A phenylalanine in a short helix, flanked by glycine-rich sequence, is the most distinctive residue at this site on a DUF4247 domain-containing protein from Rhodococcus. The binder is a 92-residue miniprotein. All structures and effects on binding described here come from computer modelling, not laboratory measurement.

Target sequence: MIGAALLATPACGSQARDHIADTYEYRGTSGDIDTYYSPDPVGTTVSRIVAEDEPAARQADGGNEYLRYDDDIVTVGAAPEGGSTITVEDLDGRYSSGGFVFLGPGFTPGSPAAGNPAGGSGSAK

Starting binder: SLYDIEISKKDYKKIDKILKKFDPENYSDEELEKIEDKVYKIIKKYMDEDYELIYAYAGLNIQFVYKSKKGKYLVFMYNKEYGPKLRIYDEN

A model of the two together, with the target as the first chain:
């Protein structure tokens, strides 16, 4: 691989992670989880993130939206002050241990590197 | 496929009694292991295969995730608002 390939490809990491970091107010990091704030409701916030980078899997549960990318998972939920809280974490933590399996297709430890769209049902609970 | 399993009323009450007294914000790893063992003894009858625990967590929700050699997942979930729930995800 030559330096020209680096110039022709997106930056390292997910496009969604970079977009979120550039677009939304940073609120802090705990462990490997970065937290951001959007003044928009959950649905609007999710639509903007998805328009920038379509996830490999997407699922709603309990008022949260979950967006699984090749290297990251993004969660969008209502913020206590109004608007939305966005968290970004890589797949090496609780994702790899099965912490998101309750969401079903596309959210199991065996999924992350595939880049394939998962067949998602509607809302799981 | 992803689907919930009905827990009998008897088992639901047993599990709820165990877990409503557990403090998910202040516990040791040993305490988490003990409640997982108690819950496992009750939910084992709903397991259609041999499952191995792969994830245990307590916070706002309590979650235990089990995986079979055939690639099925069994997920136990609990909080005080909805009580115990049991869910299967079969990738095949």
């Amino acid at each position: 691989m030559i330096g020209a390939a680096l110039l022709a490809t997106p930056a390292c990491g997910s496009q969604a992670r970079d977009h979120i970091a550039d677009t939304y107010e940073y609120r802090g990091t705990s462990g490997d989880i970065d937290t951001y704030y959007s003044p928009d409701p959950v649905g609007t916030t999710v639509s903007r993130i998805v328009a920038e980078d379509e996830p490999a899997a997407r699922q709603a549960d309990g008022g949260n939206e979950y967006l699984r990318y090749d290297d990251d998972i993004v969660t969008v939920g209502a913020a206590p002050e109004g608007g939305s809280t966005i968290t970004v974490e890589d797949l090496d933590g609780r994702y790899s241990s099965g912490g998101f399996v309750f969401l079903g297709p596309g959210f199991t430890p065996g999924s992350p590197a595939a880049g394939n769209p998962a067949g998602g049902s509607g809302s799981a609970k | 496929s992803l689907y919930d399993i009905e827990i009998s009323k008897k088992d639901y009450k047993k599990i709820d009694k165990i877990l409503k007294k557990f403090d998910p914000e202040n516990y040791s790893d040993e305490e988490l292991e003990k409640i997982e063992d108690k819950v496992y003894k009750i939910i084992k009858k709903y397991m259609d295969e041999d499952y191995e625990l792969i994830y245990a967590y307590a916070g706002l929700n309590i979650q235990f995730v089990y995986k079979s050699k055939k690639g099925k997942y069994l997920v136990f979930m609990y909080n005080k608002e909805y009580g115990p729930k049991l869910r299967i995800y079969d990738e095949n």

Initially, the binder's Val75 and Met77 rest against that phenylalanine, Phe102, while its Gln63 and Arg87 hydrogen-bond to the target backbone. Every substitution is in the binder, and each variant is made from and compared with the reference, the best design so far.

What happens when Gln63Arg puts a positive charge on the binder's third strand?

Prediction: The variant comes out behind. Glutamine hydrogen-bonds to the backbone of target Gly99, whereas arginine lies against target Phe102 instead. The pose shifts, and binder Val65 reaches target Val101 as binder Met77 loses Phe102. The new packing apparently cannot repay the lost contacts.

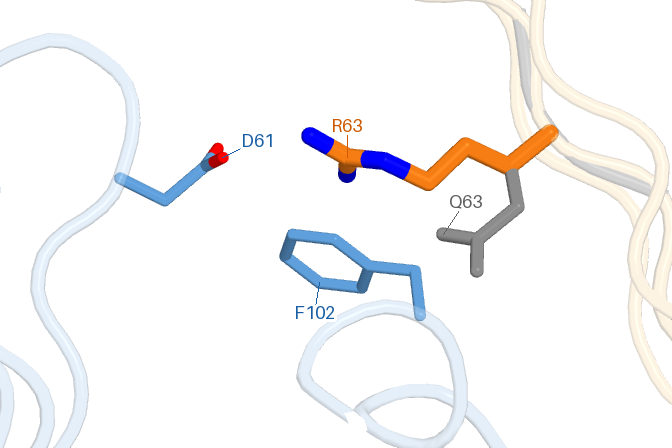
Gln63Arg near target Asp61 and Phe102, with the old side chain in gray, the new one in orange and target residues in blue. In every panel, a dashed line is a polar contact in that particular model; the description keeps to bonds found in a majority of the models.

How does Gln63Trp fare at the same position?

Prediction: It brings a large loss. No reliable pose emerges, so its contacts are unknown. A rigid double ring may fit poorly where a slender amide reaches the backbone of target Gly99.

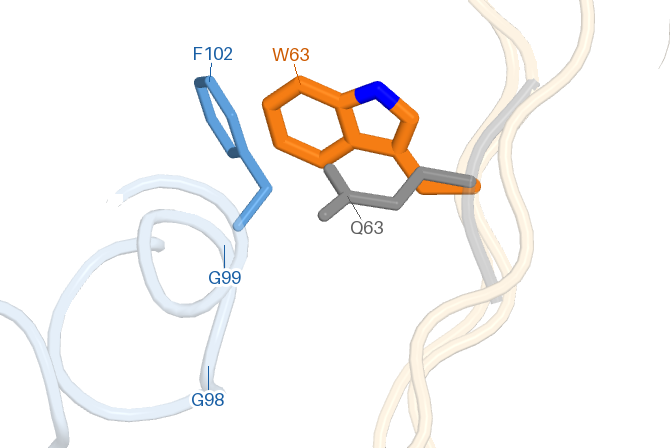
Gln63Trp laid onto the reference pose, beside target Gly98, Gly99 and Phe102.

What if Leu2Gln accompanies Gln63Trp?

Prediction: The pair is far inferior by the score. The reference's first-strand Leu2 touches target Gly104, but this variant cannot be placed with confidence. Since the tryptophan alone does comparable harm, the effect of a polar residue at position 2 remains unclear.

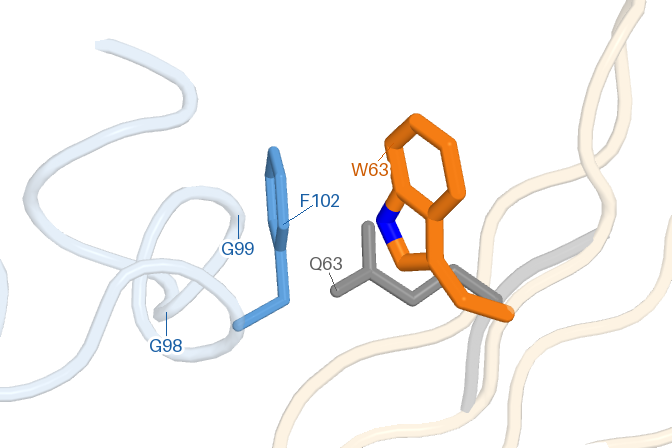
Gln63Trp from the double variant, overlaid on the reference pose near target Gly98, Gly99 and Phe102.

What does Leu2Gly do on its own?

Prediction: It falls far behind, with no dependable pose. Glycine removes the side chain that meets target Gly104 and makes the backbone more flexible, so it may cost both packing and strand stability.

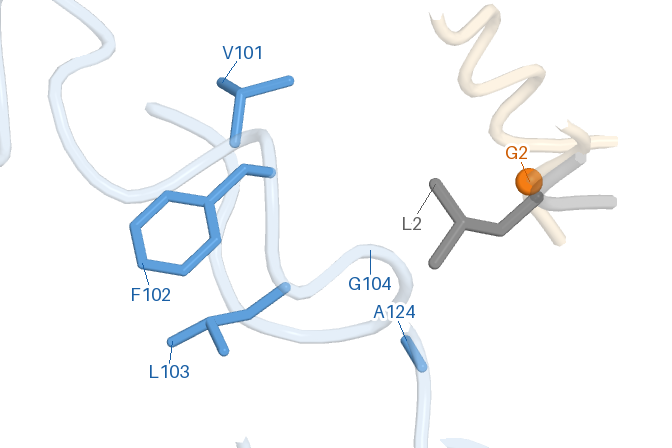
Leu2Gly superimposed on the reference pose, with target Val101 through Gly104.

How do Ile54Tyr and Tyr73Val work together?

Prediction: The result is a large loss. In the reference, Ile54 on the second strand only grazes target Ser97, while Tyr73 on the fourth covers target Val101. The variant's placement is uncertain. Lost cover over Val101 or crowding at position 54 could be responsible, but neither substitution is tested alone.

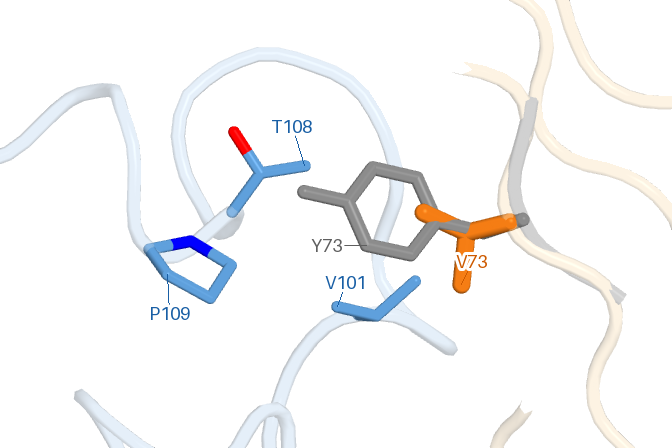
Tyr73Val laid onto the reference pose, near target Val101, Thr108 and Pro109.

What follows from lengthening a first-strand acid with Asp4Glu?

Prediction: This variant is inferior by the score. Neither side chain makes lasting contact with the target. The pose moves, but the contacts do not explain the loss.

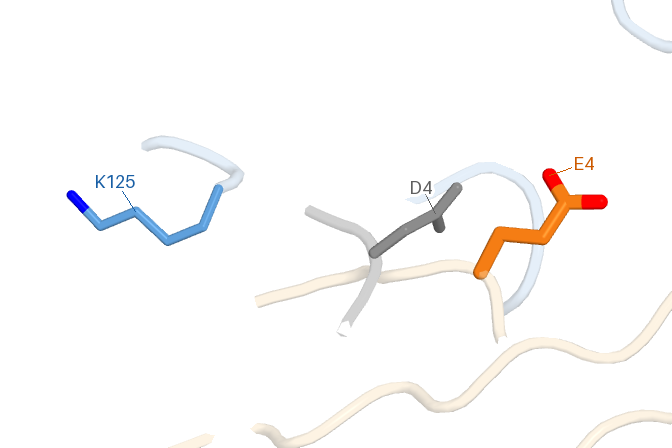
Asp4Glu with target Lys125.

Does Leu2Ile, which moves a branch point, change the result?

Prediction: It comes out behind. Isoleucine keeps target Gly104 and adds Leu103, and binder Leu60 gains target Thr87, so the contacts offer no clear cause. Branching next to the backbone may suit this position less well than leucine's shape.

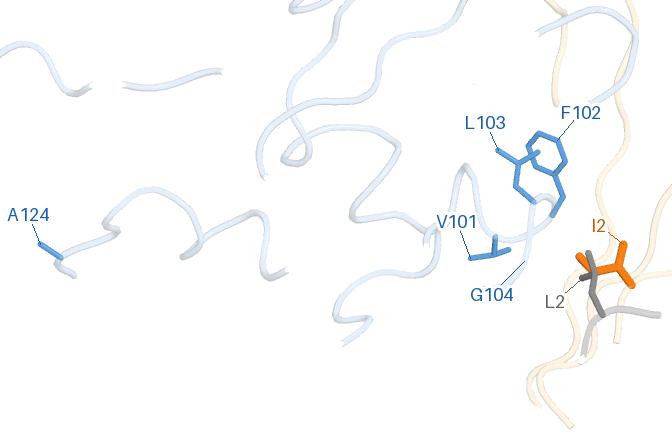
Leu2Ile beside target Val101 through Gly104.

Where does Gln63Tyr leave the design?

Prediction: Far behind, without a trustworthy pose. Tyrosine can form hydrogen bonds, but its hydroxyl sits at the end of a stiff ring and probably cannot reproduce glutamine's approach to target Gly99.

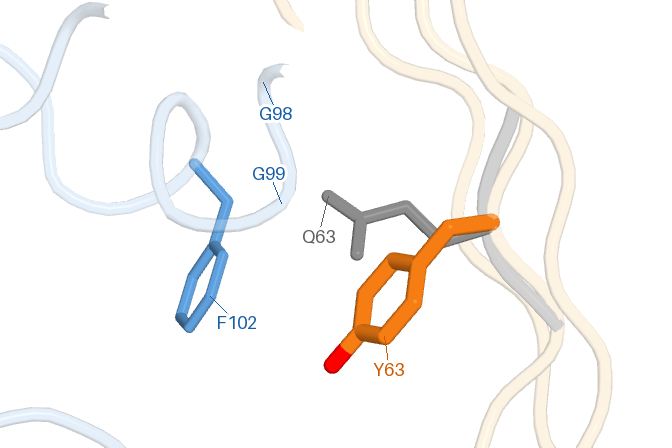
Gln63Tyr overlaid on the reference pose, with target Gly98, Gly99 and Phe102.

What comes of adding one carbon on the fourth strand with Val75Ile?

Prediction: A gain, and this variant becomes the reference. Both side chains contact target Val101 and Phe102, but the pose adjusts and binder Val65 now meets Val101 too. The larger aliphatic group plausibly fills the space against this hydrophobic pair more snugly.

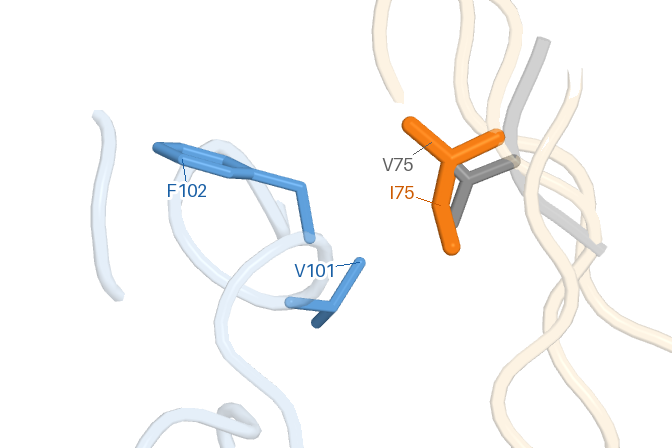
Val75Ile with target Val101 and Phe102.

How does the combination of Tyr55Asp and Asn79Thr compare?

Prediction: It comes out ahead, and both substitutions are carried forward. On the second strand, Tyr55 lies across target Arg94, Ser97, Gly98 and Gly99, whereas aspartate only brushes Arg94. On the fourth, threonine reaches target Gly62, where asparagine has no stable partner.

The binder also resettles. Its Tyr57 gains target Ile33 and Arg94, and its Leu60 backbone hydrogen-bonds to target Asn64. Meanwhile, binder Leu2 and Tyr89 leave target Gly104, and binder Val65 leaves target Val101. The new seating may explain the gain, which cannot be assigned to either substitution alone.

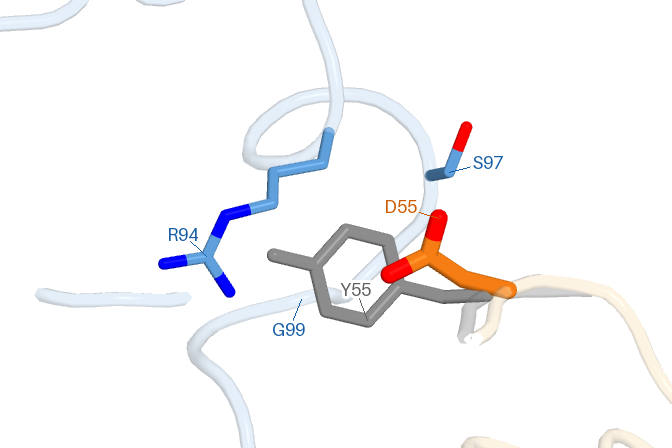
Tyr55Asp near target Arg94, Ser97 and Gly99, with the earlier binder laid onto the new pose.

What is the effect of Met77Leu, also on the fourth strand?

Prediction: The variant is superior by the score and takes over as the reference. Both residues press against target Phe102, with no contact changes elsewhere. Leucine is less flexible than methionine and may offer the ring a better-defined hydrophobic surface.

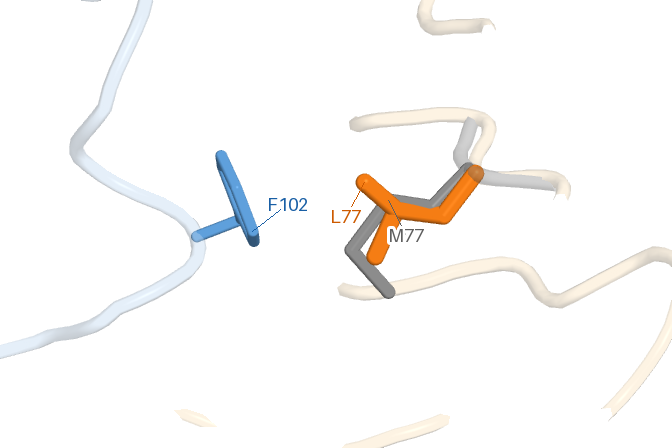
Met77Leu with target Phe102.

How does Gln63Ile fare in this background?

Prediction: It suffers a large loss, and no pose is convincing. The reference's glutamine now both hydrogen-bonds to target Gly99 and leans on Phe102. Isoleucine's side chain cannot make that bond. With arginine, tryptophan and tyrosine also behind, the position seems to need glutamine's particular reach and polarity.

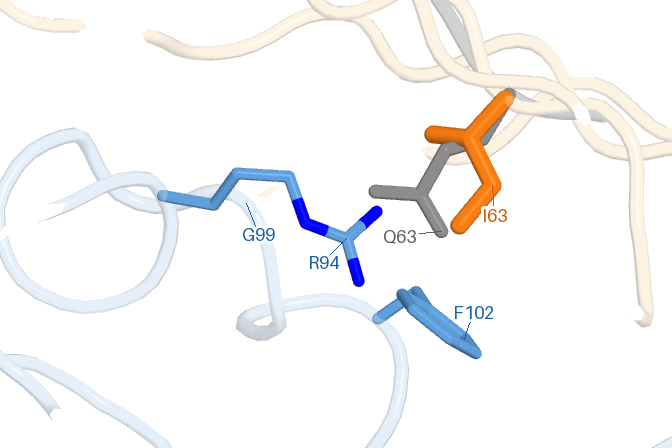
Gln63Ile with target Arg94, Gly99 and Phe102.

What happens when Leu60Ile is paired with Leu77Lys?

Prediction: The pair lands far behind. In its binder loop, isoleucine keeps leucine's contacts with target Thr75, Gly77 and Thr85 and adds Val76 and Thr87, but lacks the backbone hydrogen bond to Asn64. Lysine still touches target Phe102, forms a salt bridge with Asp61, and hydrogen-bonds to Asn64, Tyr66 and the Asp61 backbone.

Other contacts appear, but binder Thr79 and Glu81 lose target Gly62, and binder Tyr82 loses its hydrogen bond to target Asp61. Burying a charge beside Phe102 may cost more than the new bonds return, although the two substitutions cannot be separated.

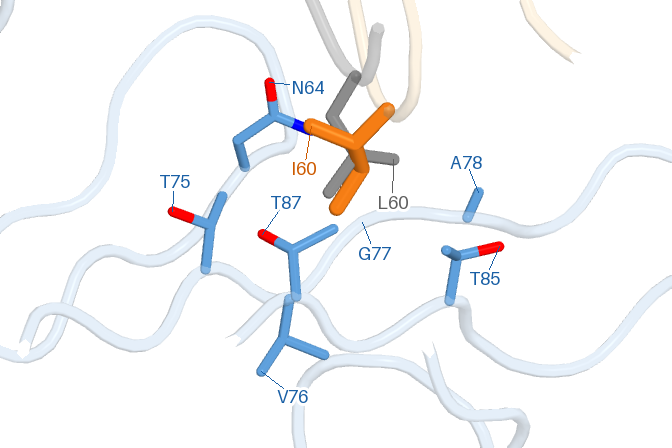
Leu60Ile among target Asn64, Thr75, Val76, Gly77, Thr85 and Thr87.

What do Asn61Tyr and Arg87Glu do together?

Prediction: They are far inferior by the score. The loop asparagine makes only glancing contacts, while tyrosine meets target Tyr66 and hydrogen-bonds to Arg94. On the fifth strand, arginine forms a salt bridge with target Asp61 and engages both the backbone and side chain of Phe102. Glutamate hardly reaches Phe102.

Binder Lys85 takes up a salt bridge with target Asp61, but the binder's Leu60, Gln63 and Thr79 lose their respective contacts with target Asn64, Phe102 and Gly62. The charge reversal is a plausible cause, though the tyrosine may contribute.

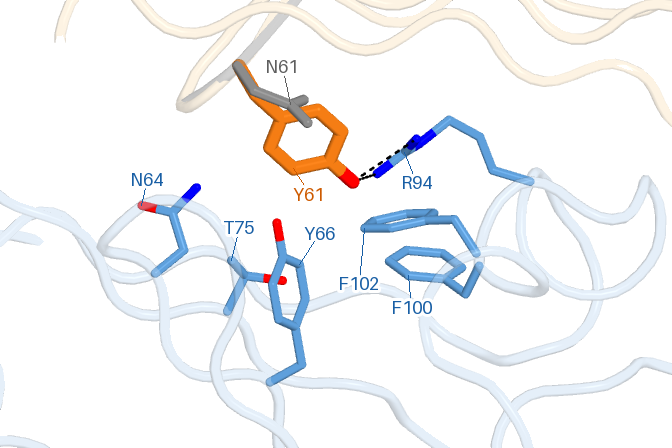
Asn61Tyr near target Asn64, Tyr66, Arg94 and Phe102.

Does removing a second-strand hydroxyl with Tyr57Phe matter?

Prediction: The two designs are about level, and the reference keeps tyrosine. Either ring sits against target Ile33 and Arg94, suggesting that the hydroxyl adds little.

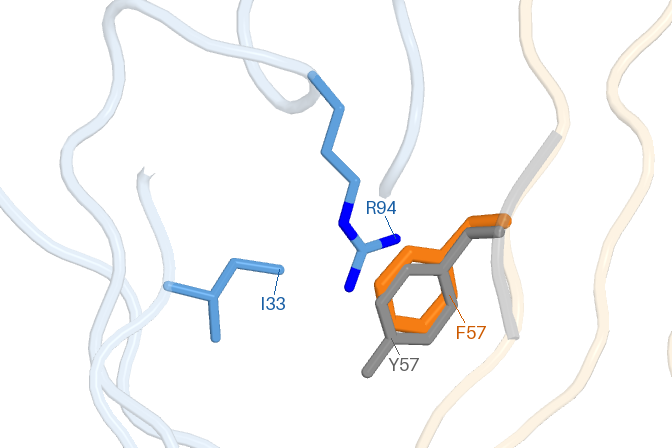
Tyr57Phe with target Ile33 and Arg94.

What results from shortening a side chain with Leu2Val?

Prediction: A loss. In the current reference, leucine reaches target Phe102, whereas valine only skims Val101, Phe102 and Gly104. As with isoleucine, branching near the backbone may be unhelpful, and valine also has less reach.

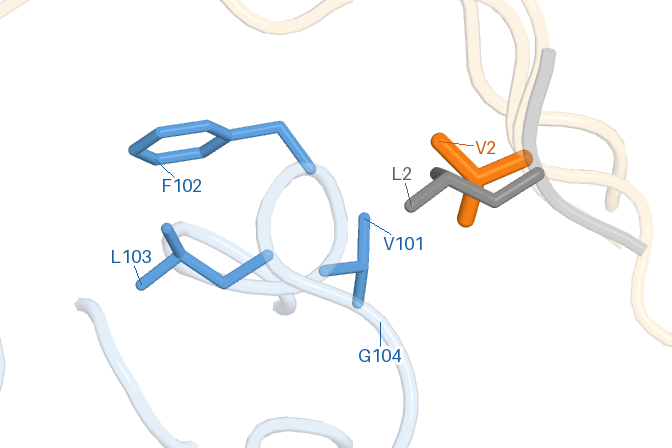
Leu2Val beside target Val101 through Gly104.

The best design overall carries Tyr55Asp, Val75Ile, Met77Leu and Asn79Thr. It comes out far ahead of the start in the prediction, with a confidently modelled interface.

Final binder: SLYDIEISKKDYKKIDKILKKFDPENYSDEELEKIEDKVYKIIKKYMDEDYELIDAYAGLNIQFVYKSKKGKYLIFLYTKEYGPKLRIYDEN

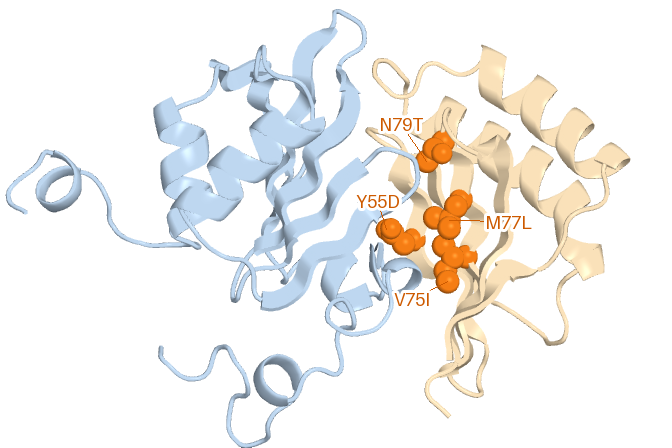
The final complex, with the target in pale blue, the binder in pale orange and side chains that differ from the start as orange spheres.

The predictions favor a close-fitting hydrophobic surface around target Val101 and Phe102. The binder supplies it with leucine at 2, isoleucine at 75 and leucine at 77, supported by Tyr73 and Tyr89. Alongside it, they favor glutamine at 63 for the backbone of target Gly99. Binder Arg87 links target Asp61 to Phe102, though it is never tested alone.

Farther out, either tyrosine or phenylalanine at binder position 57 suits target Ile33 and Arg94. Binder Leu60 lies on the target's strands and bonds to its Asn64, while the paired Asp55 and Thr79 accompany the favored pose.

The predictions argue against aromatic, aliphatic or positively charged replacements for binder Gln63, and against glycine or β-branched residues at position 2. Lysine at 77, glutamate at 87 and valine at 73 also warrant caution, although each appears only with another substitution. Extra contacts alone do not ensure a predicted gain, especially when existing backbone hydrogen bonds are given up.